# Mutating a helical minibinder against a cyclophilin-like protein

The target was a cyclophilin TM1367-like domain-containing protein from the TACK group of archaea, possibly a single domain of a longer chain. Its site combined an aromatic patch on the strands with neighbouring loops bearing charged and hydrophobic side chains.

Target sequence: MKRLRVYTKATGFVEIELLYDRNPKTVNAVLRVLPIESMALRWGDEVYFEVPVYIEKENAQEIVEKGDVAYWDTGHCICIFFGPTPATMRDEIRAAEPVNVFGRVIGDPEVFRRVRSGDKIRLELVRS

Starting binder, 87 residues: MDRWERIKAEAERRLRRLARENGVDDEDYREIEKILDDLHDRLRGGSGSAEQLFKQAVRQARKVGSGNPAILKEIASLMAELVRRLQ

Computed backbone of the complex, before any changes:
């Protein structure tokens, strides 16, 4: 089973399991462009970064779970959710628009609270 | 000034600041302002769910917002705040 890892100076390496059953086209599109180097941005308890992926909504969802990793087609971004966002209305984790969840953070997603807008971010395939 | 008009005025000031800071042109700004006004009026009128009205407003703003994902995120923040304050 393939895994990804994301790296920032603030977090070190954090592994991500791939959720093939949720959004298989999205998983494959991301895999084809690895490694990705980009710049992280914060939006509440979400870290997002632009990626060279240009696909549409697949099985997109607006309410996500802590640790979900998703693709946002409008912004061509990968998003990592670790808590409420500015779009949250109650206690849910709400994306700005429906997103294609394709991965889940392995370990504690709270480490992403250390990431600041402007931090360099790298996403890569974990070699077995 | 009643609560509805005060909250709307605050949102418009925040939108204007956002537009200036991010170089949003006047035509795009006016389109987003119309969407904000429509959201406010629909919330005041009590039609539909606040969640659905939020989703519709963000979808409309997406058509105006182009290749700058950060701007769309900030517009979504503004609309969500309007919804939260006017419930």
């Amino acid at each position: 089973m393939k895994r990804l890892r994301v790296y920032t100076k603030a977090t070190g390496f954090v592994e991500i399991e791939l959720l093939y059953d949720r959004n298989p086209k999205t998983v494959n599109a991301v895999l084809r462009v690895l490694p990705i180097e980009s710049m992280a941005l914060r939006w509440g308890d979400e870290v997002y970064f632009e990626v060279p992926v240009y696909i549409e909504k697949e099985n997109a969802q607006e309410i996500v779970e802590k640790g979900d990793v998703a693709y946002w087609d409008t912004g061509h971004c990968i998003c990592i959710f670790f808590g409420p966002t500015p779009a949250t209305m109650r206690d849910e984790i709400r994306a700005a628009e429906p997103v294609n969840v394709f991965g889940r953070v392995i370990g504690d997603p709270e480490v992403f609270r250390r990431v600041r807008s402007g931090d360099k971010i790298r996403l890569e395939l974990v070699r077995s | 000034m009643d609560r509805w008009e005060r909250i709307k005025a605050e949102a418009e000031r925040r939108l204007r600041r956002l537009a200036r800071e991010n170089g949003v042109d006047d035509e795009d700004y006016r389109e987003i302002e119309k969407i904000l006004d429509d959201l406010h009026d629909r919330l005041r009128g009590g039609s539909g769910s606040a969640e659905q009205l939020f989703k519709q407003a963000v979808r409309q703003a997406r058509k105006v917002g182009s290749g700058n994902p950060a701007i769309l995120k900030e517009i979504a923040s503004l609309m969500a705040e309007l919804v939260r304050r006017l419930q």

Nothing here was measured at the bench; all structures and binding effects are computational predictions.

In the starting model, binder helix 4 lay across the target's W43, Y48 and W72, with binder K73 forming a salt bridge to target E46. Helix 3 faced the target's loops, including E62, A87, M89, R94 and E97. Each mutant was made from the best design so far and compared with it.

## 1. F54L, K55Y, L72I and E74D

With F54L, K55Y, L72I and E74D together, the modelled interface deteriorated sharply. Binder F54 had rested on target A87 and M89, which the smaller leucine only grazed. Tyrosine at 55 gave up the salt bridge to target E62, and isoleucine at 72 kept target W72 but lost T74. Position 74 of the binder made no lasting contact either way. The losses on helix 3 were a plausible cause, although no mutation could be singled out.

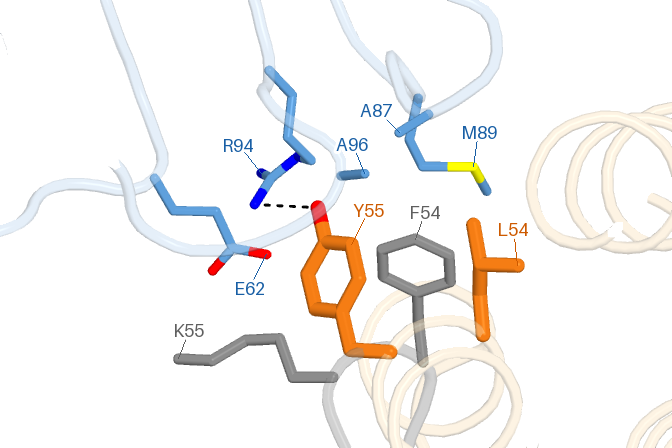
K55Y and F54L near target E62, A87 and M89, with old side chains in gray, new ones in orange and target residues in blue. Throughout, dashed lines are the polar contacts of just the one model drawn; some don't hold up in repeat predictions, and the text doesn't count them.

## 2. A70F

A70F left the modelled interface about the same and was not kept. The alanine had only brushed target Y48, whereas phenylalanine settled against Y48, W72 and C77. Binder R62 gained polar contacts too, but binder F54 lost target A87 and binder V58 lost target E97. The gains may simply have been cancelled by the losses.

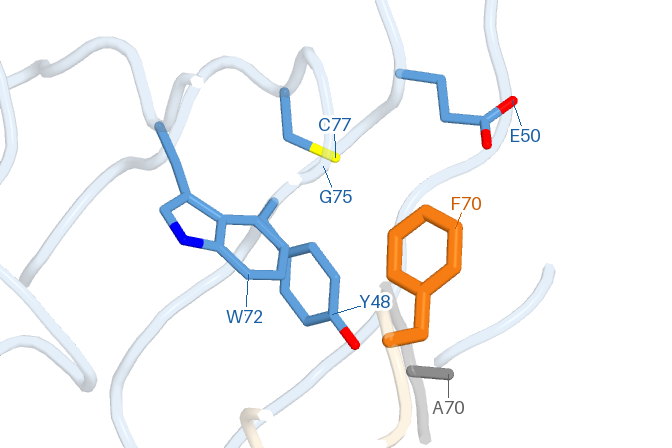
A70F beside target Y48, W72 and C77.

## 3. A50I, L72V, A76E and A80R

Combining A50I, L72V, A76E and A80R caused a large deterioration of the modelled interface. The binder adopted a different pose, in which the shortened side chain at 72 no longer reached target W72 or T74. Glutamate at 76 hydrogen-bonded to target W43, where alanine had packed, and neither binder I50 nor R80 found a steady partner. Lost nonpolar packing probably contributed, but the rearrangement obscured the individual effects.

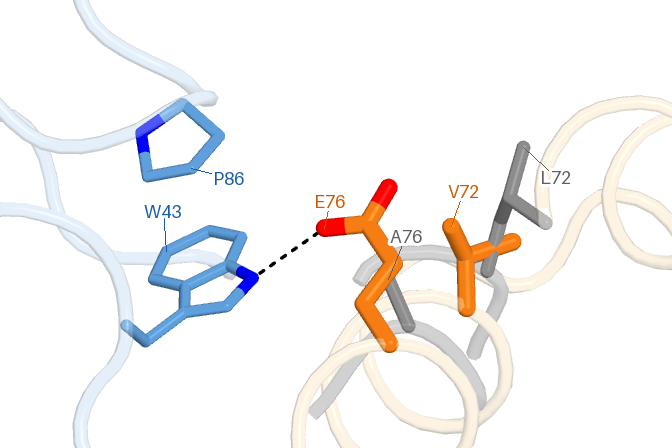
A76E and L72V with target W43 and P86, the old binder superimposed on the new pose.

## 4. V58H

The single mutation V58H made the modelled interface deteriorate severely. Valine had sat against target E97; with histidine, the binder could no longer be placed reliably. A larger, polar ring may not fit a space that suits a compact aliphatic side chain.

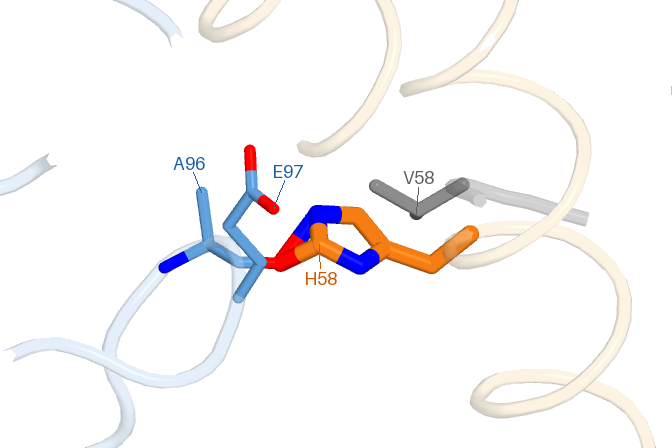
V58H next to target A96 and E97.

## 5. K55Y, S77V, A80V and R84S

In the mutant carrying K55Y, S77V, A80V and R84S, the modelled interface deteriorated greatly, and no trustworthy pose emerged. Previously, binder K55 had paired with target E62, binder S77 had hydrogen-bonded to target W43, and binder R84 had reached the backbone of target P86. Tyrosine lacks the charge, valine the hydroxyl and serine the length for those interactions. Any of these changes, or the added bulk at 80, could have been responsible.

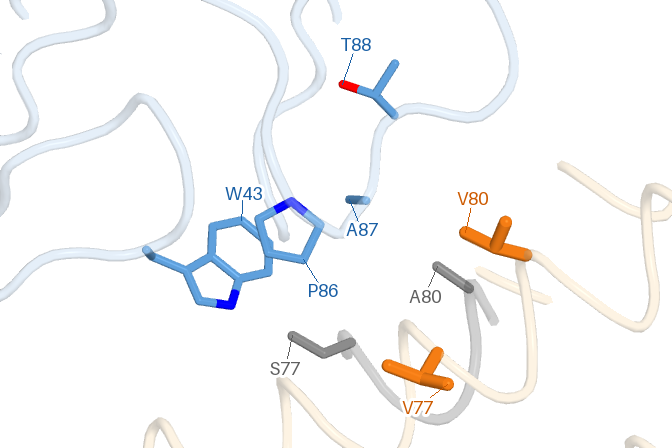
S77V and A80V near target W43, P86 and A87, with the mutant overlaid on the earlier pose.

## 6. K73E

Reversing a charge with K73E brought a steep deterioration in the modelled interface. The lysine had lain against target W43, Y48 and W72, with a backbone hydrogen bond to W43 and a salt bridge to E46. The mutant's placement was too uncertain for contacts to be read, but a carboxylate among those rings and next to target E46 would probably be both poorly solvated and repelled.

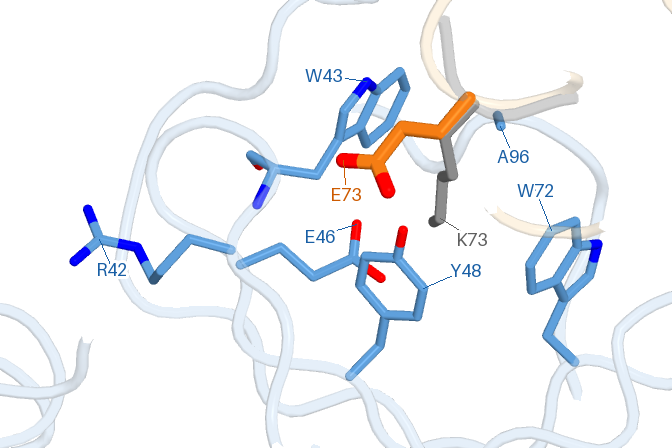
K73E among target W43, E46, Y48 and W72, with the mutant overlaid on the earlier pose.

## 7. E51D, R62Q, A80I and R84Q

After E51D, R62Q, A80I and R84Q, the modelled interface deteriorated markedly. The salt bridges from binder E51 to target R94 and from binder R62 to target E97 disappeared, as did the hydrogen bond from binder R84 to target P86. Glutamine at 62 found the backbone of target T74, and isoleucine at 80 met target W43 and A87, but binder F54 came away from target A87 and M89. The new contacts apparently could not compensate for so broad a loss.

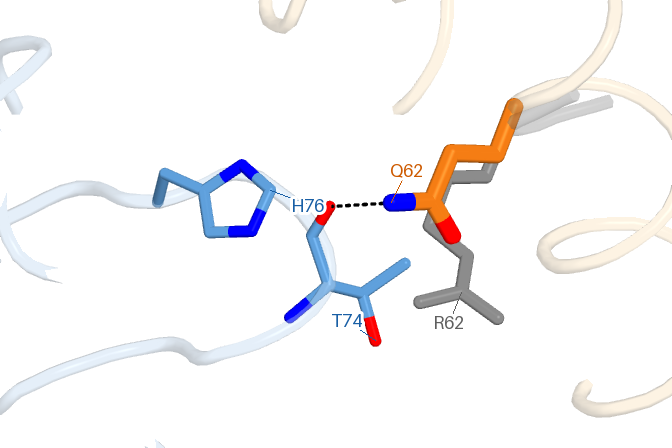
R62Q near target T74 and H76, with the old binder superimposed on the new pose.

## 8. K73Y

With K73Y, the modelled interface was essentially unchanged, so lysine stayed. Tyrosine preserved the backbone hydrogen bond to target W43 and the aromatic packing, reached target A96, and replaced the salt bridge to target E46 with a hydrogen bond. Set beside K73E, this suggested that positive charge was dispensable if the side chain could cover the rings and donate a hydrogen bond to that glutamate.

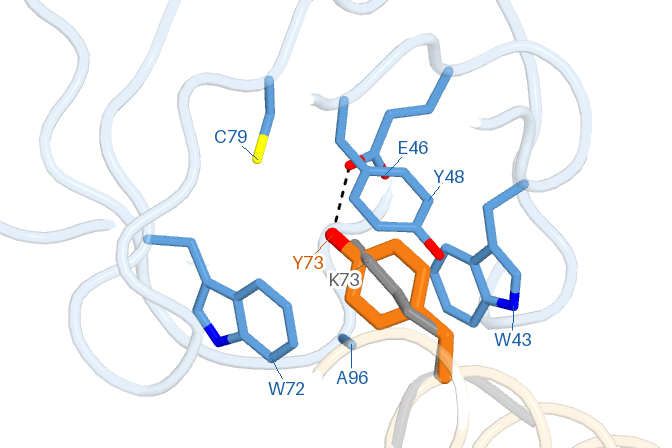
K73Y surrounded by target W43, E46, Y48, W72 and A96.

## 9. E51K

E51K made the modelled interface deteriorate. Glutamate had formed a salt bridge with target R94, whereas lysine held on to nothing. The pose shifted, moving binder F54 from target A87 and M89 to E97, and binder K55 lost its packing against target E62. The acid at 51 seemed to help position helix 3, despite lying near the like charge of target E62.

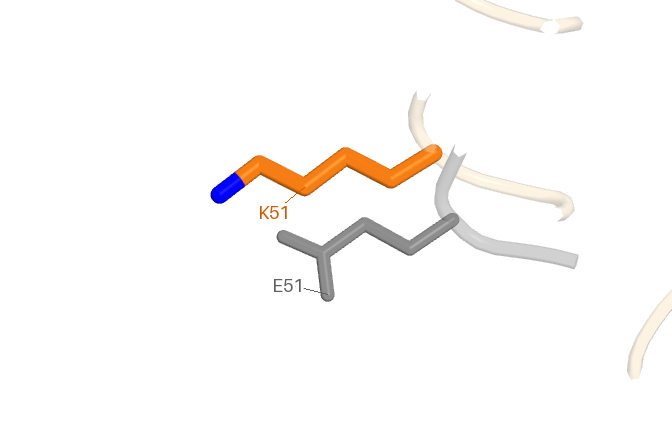
E51K, with the old binder superimposed on the new pose and no target residue near enough to draw.

## 10. H40N

H40N made no appreciable difference to the modelled interface and was not carried forward. This position lay on binder helix 2, where neither histidine nor asparagine engaged the target consistently, so a neutral result was unsurprising.

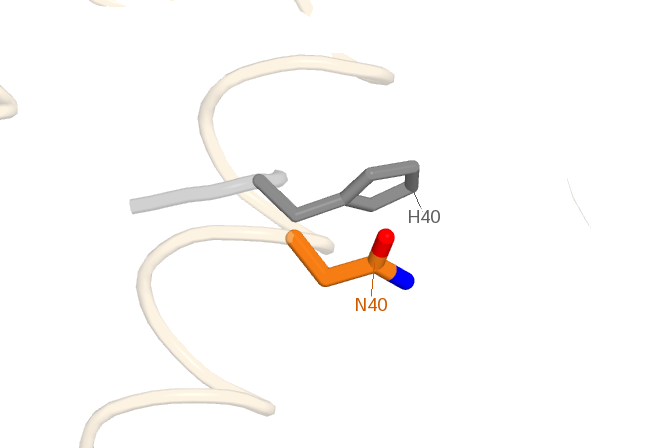
H40N, with no target residue close enough to show.

## 11. A80L

On introducing A80L alone, the modelled interface deteriorated drastically. Alanine had sat just within reach of target P86 and A87, and leucine left the binder without a dependable pose. The light contact probably marked a tight space against the loop. Isoleucine had been accommodated here in mutant 7, but with binder F54 displaced, and the earlier mutants that enlarged this position had all fared badly.

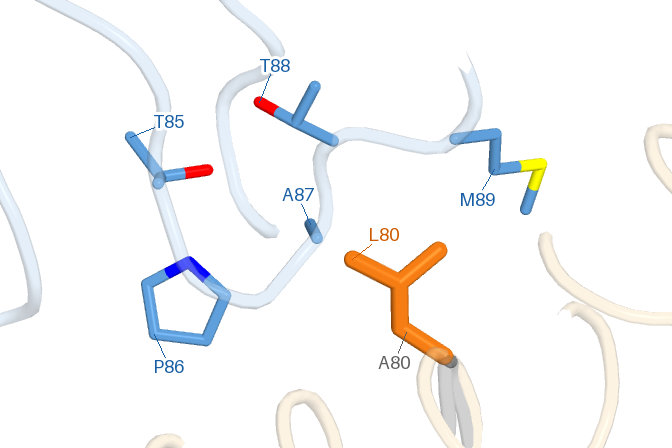
A80L against the target loop from T85 to M89, with the mutant overlaid on the earlier pose.

## 12. E74M

The E74M mutant had much the same modelled interface and was set aside. Although on helix 4, neither side chain made sustained contact with the target. Binder R62 picked up some packing against target E97, without evident benefit.

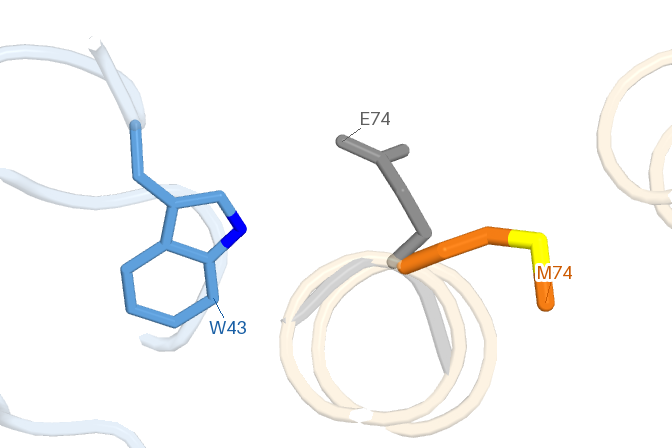
E74M with target W43.

## 13. L72I

With L72I, the modelled interface held steady, and leucine was retained. Isoleucine still touched target W72 but lost T74, which gained a hydrogen bond from binder R62. Either aliphatic shape appeared acceptable, making L72I alone an unlikely explanation for mutant 1.

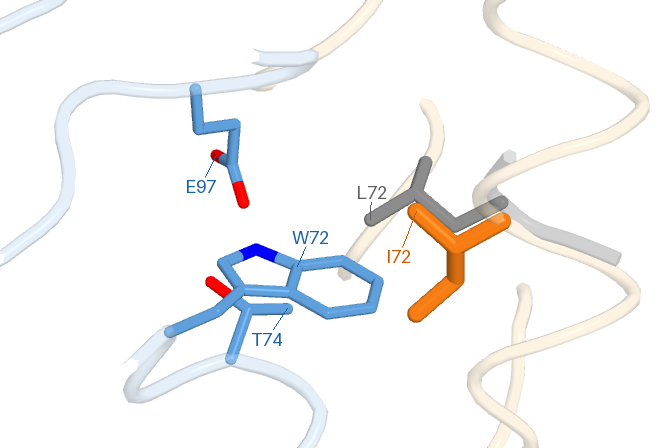
L72I beside target W72, T74 and E97.

## 14. P69I

P69I led to a deterioration of the modelled interface. Proline, near the beginning of helix 4, had nestled against target E50, W72, G75 and C77. Isoleucine exchanged target C77 for Y48, while binder L72 lost target T74 and binder F54 lost target A87. Proline's compact ring and restricted backbone may have seated the helix more precisely.

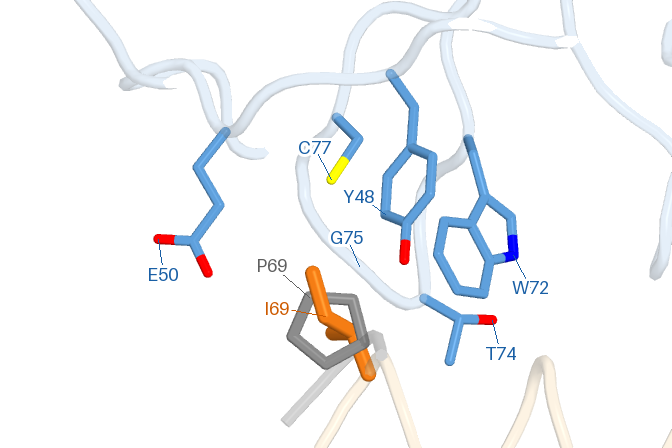
P69I among target Y48, E50, W72, G75 and C77.

## 15. K34E, R42K, A70P and E74A

With K34E, R42K, A70P and E74A, the modelled interface improved, and this mutant replaced the starting binder as the best design so far. Proline at 70 leaned on target L41, where alanine had only skimmed target Y48. Binder positions 34, 42 and 74 had no persistent contacts before or after, and binder E51 was no longer close to the like charge of target E62. The proline may have added packing and stiffened the start of helix 4, but its contribution was not isolated.

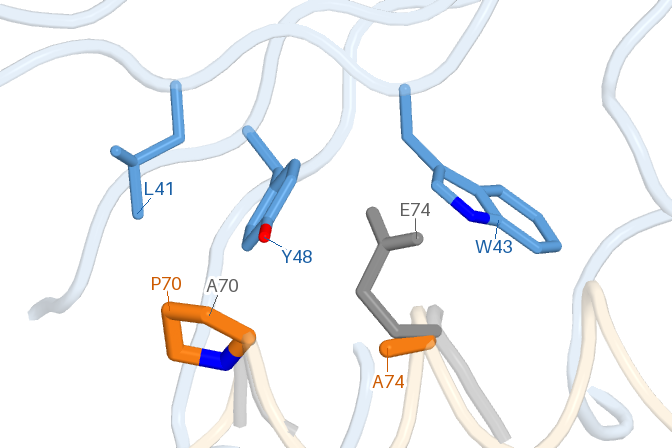
A70P and E74A near target L41, W43 and Y48.

## 16. S47A

Adding S47A improved the modelled interface further, and it was carried forward with the previous four mutations. Neither serine nor alanine at this binder loop position had a stable contact with the target, and binder L72 actually lost its packing on target T74. The contacts did not explain the gain.

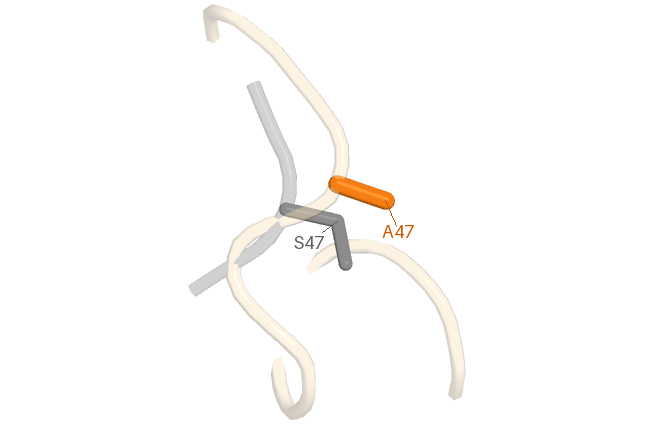
S47A, with no target residue near enough to appear.

## 17. A50G, V58I, K73R and A80R

A50G, V58I, K73R and A80R together made the modelled interface deteriorate heavily. Arginine at 73 kept the aromatic packing and the salt bridge to target E46, but not the backbone hydrogen bond to target W43. Isoleucine at 58 lost the packing on target E97, arginine at 80 lost that on target A87, and glycine at 50 had no steady partner. In the shifted pose, binder E51 also lost the salt bridge it had by then formed with target R90. Crowding at 58 or 80 would fit the single mutants, though the cause remained unresolved.

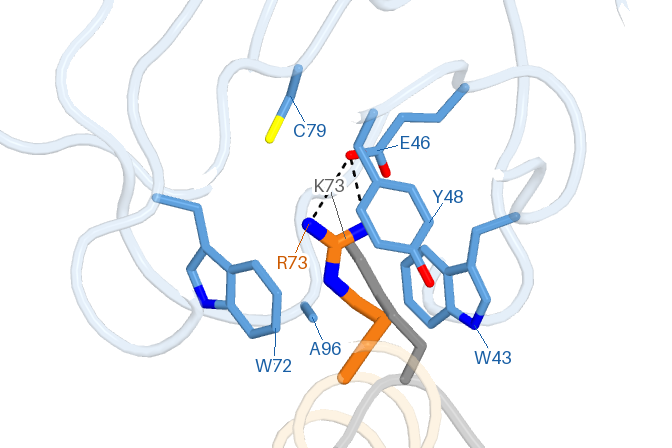
K73R among target W43, E46, Y48 and W72.

## 18. K55L, R62H, P69D and R84Q

The combination K55L, R62H, P69D and R84Q produced a major deterioration of the modelled interface, leaving the binder's position uncertain. Leucine could not reproduce the salt bridge from binder K55 to target E62, and aspartate at 69 would bring negative charge near target E50. Glutamine might fall short of the target P86 and T88 backbone that binder R84 had reached. Binder R62 had only been grazing target T74, so its replacement may have mattered less.

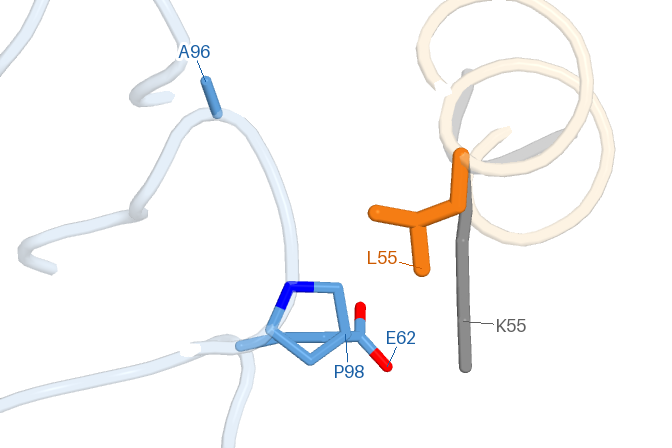
K55L near target E62, A96 and P98, with the mutant overlaid on the earlier pose.

## The final design and what the target wants

The best design overall was mutant 16, carrying K34E, R42K, S47A, A70P and E74A. Its modelled interface was greatly improved over the start and was predicted with confidence.

Final sequence: MDRWERIKAEAERRLRRLARENGVDDEDYREIEEILDDLHDKLRGGAGSAEQLFKQAVRQARKVGSGNPPILKAIASLMAELVRRLQ

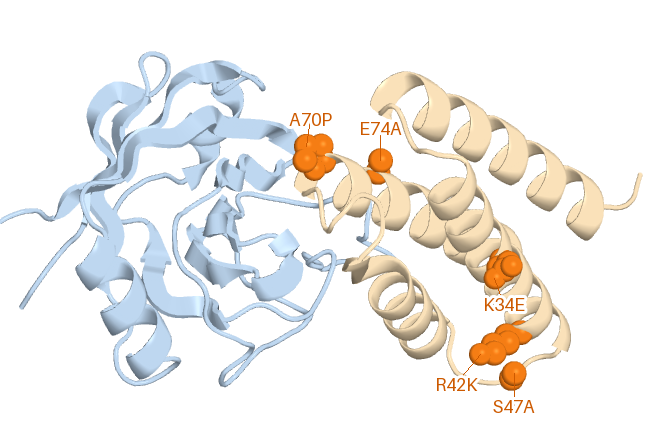
The final complex, with the target in pale blue, the binder in pale orange and side chains that differ from the start as orange spheres.

On helix 4, the predictions favored a close fit over the target's aromatic patch. Binder position 73 suited lysine or tyrosine, which could lie against target W43, Y48 and W72 while offering a donor to E46. Around it, the favored design had proline at 69, an aliphatic residue at 72, alanine at 76 and a serine at 77 hydrogen-bonded to target W43. Proline at 70 reached target L41, although it was only ever introduced as part of a group.

Against the target's loops, the predictions favored complementary charges around a hydrophobic centre. An acid at binder 51 paired with target R90 or R94, and lysine at 55 with target E62. Binder F54 and V83 covered target M89, binder V58 rested on target E97, and binder R84 bonded to the backbone of target P86 and T88.

The clearest things to avoid, judging from the single-mutant predictions, were negative charge at binder 73, positive charge at 51, extra bulk at 58 or 80, and loss of the proline at 69. Extra local contact, as with A70F, did not by itself improve predicted binding, whereas a change off the contact surface, S47A, did.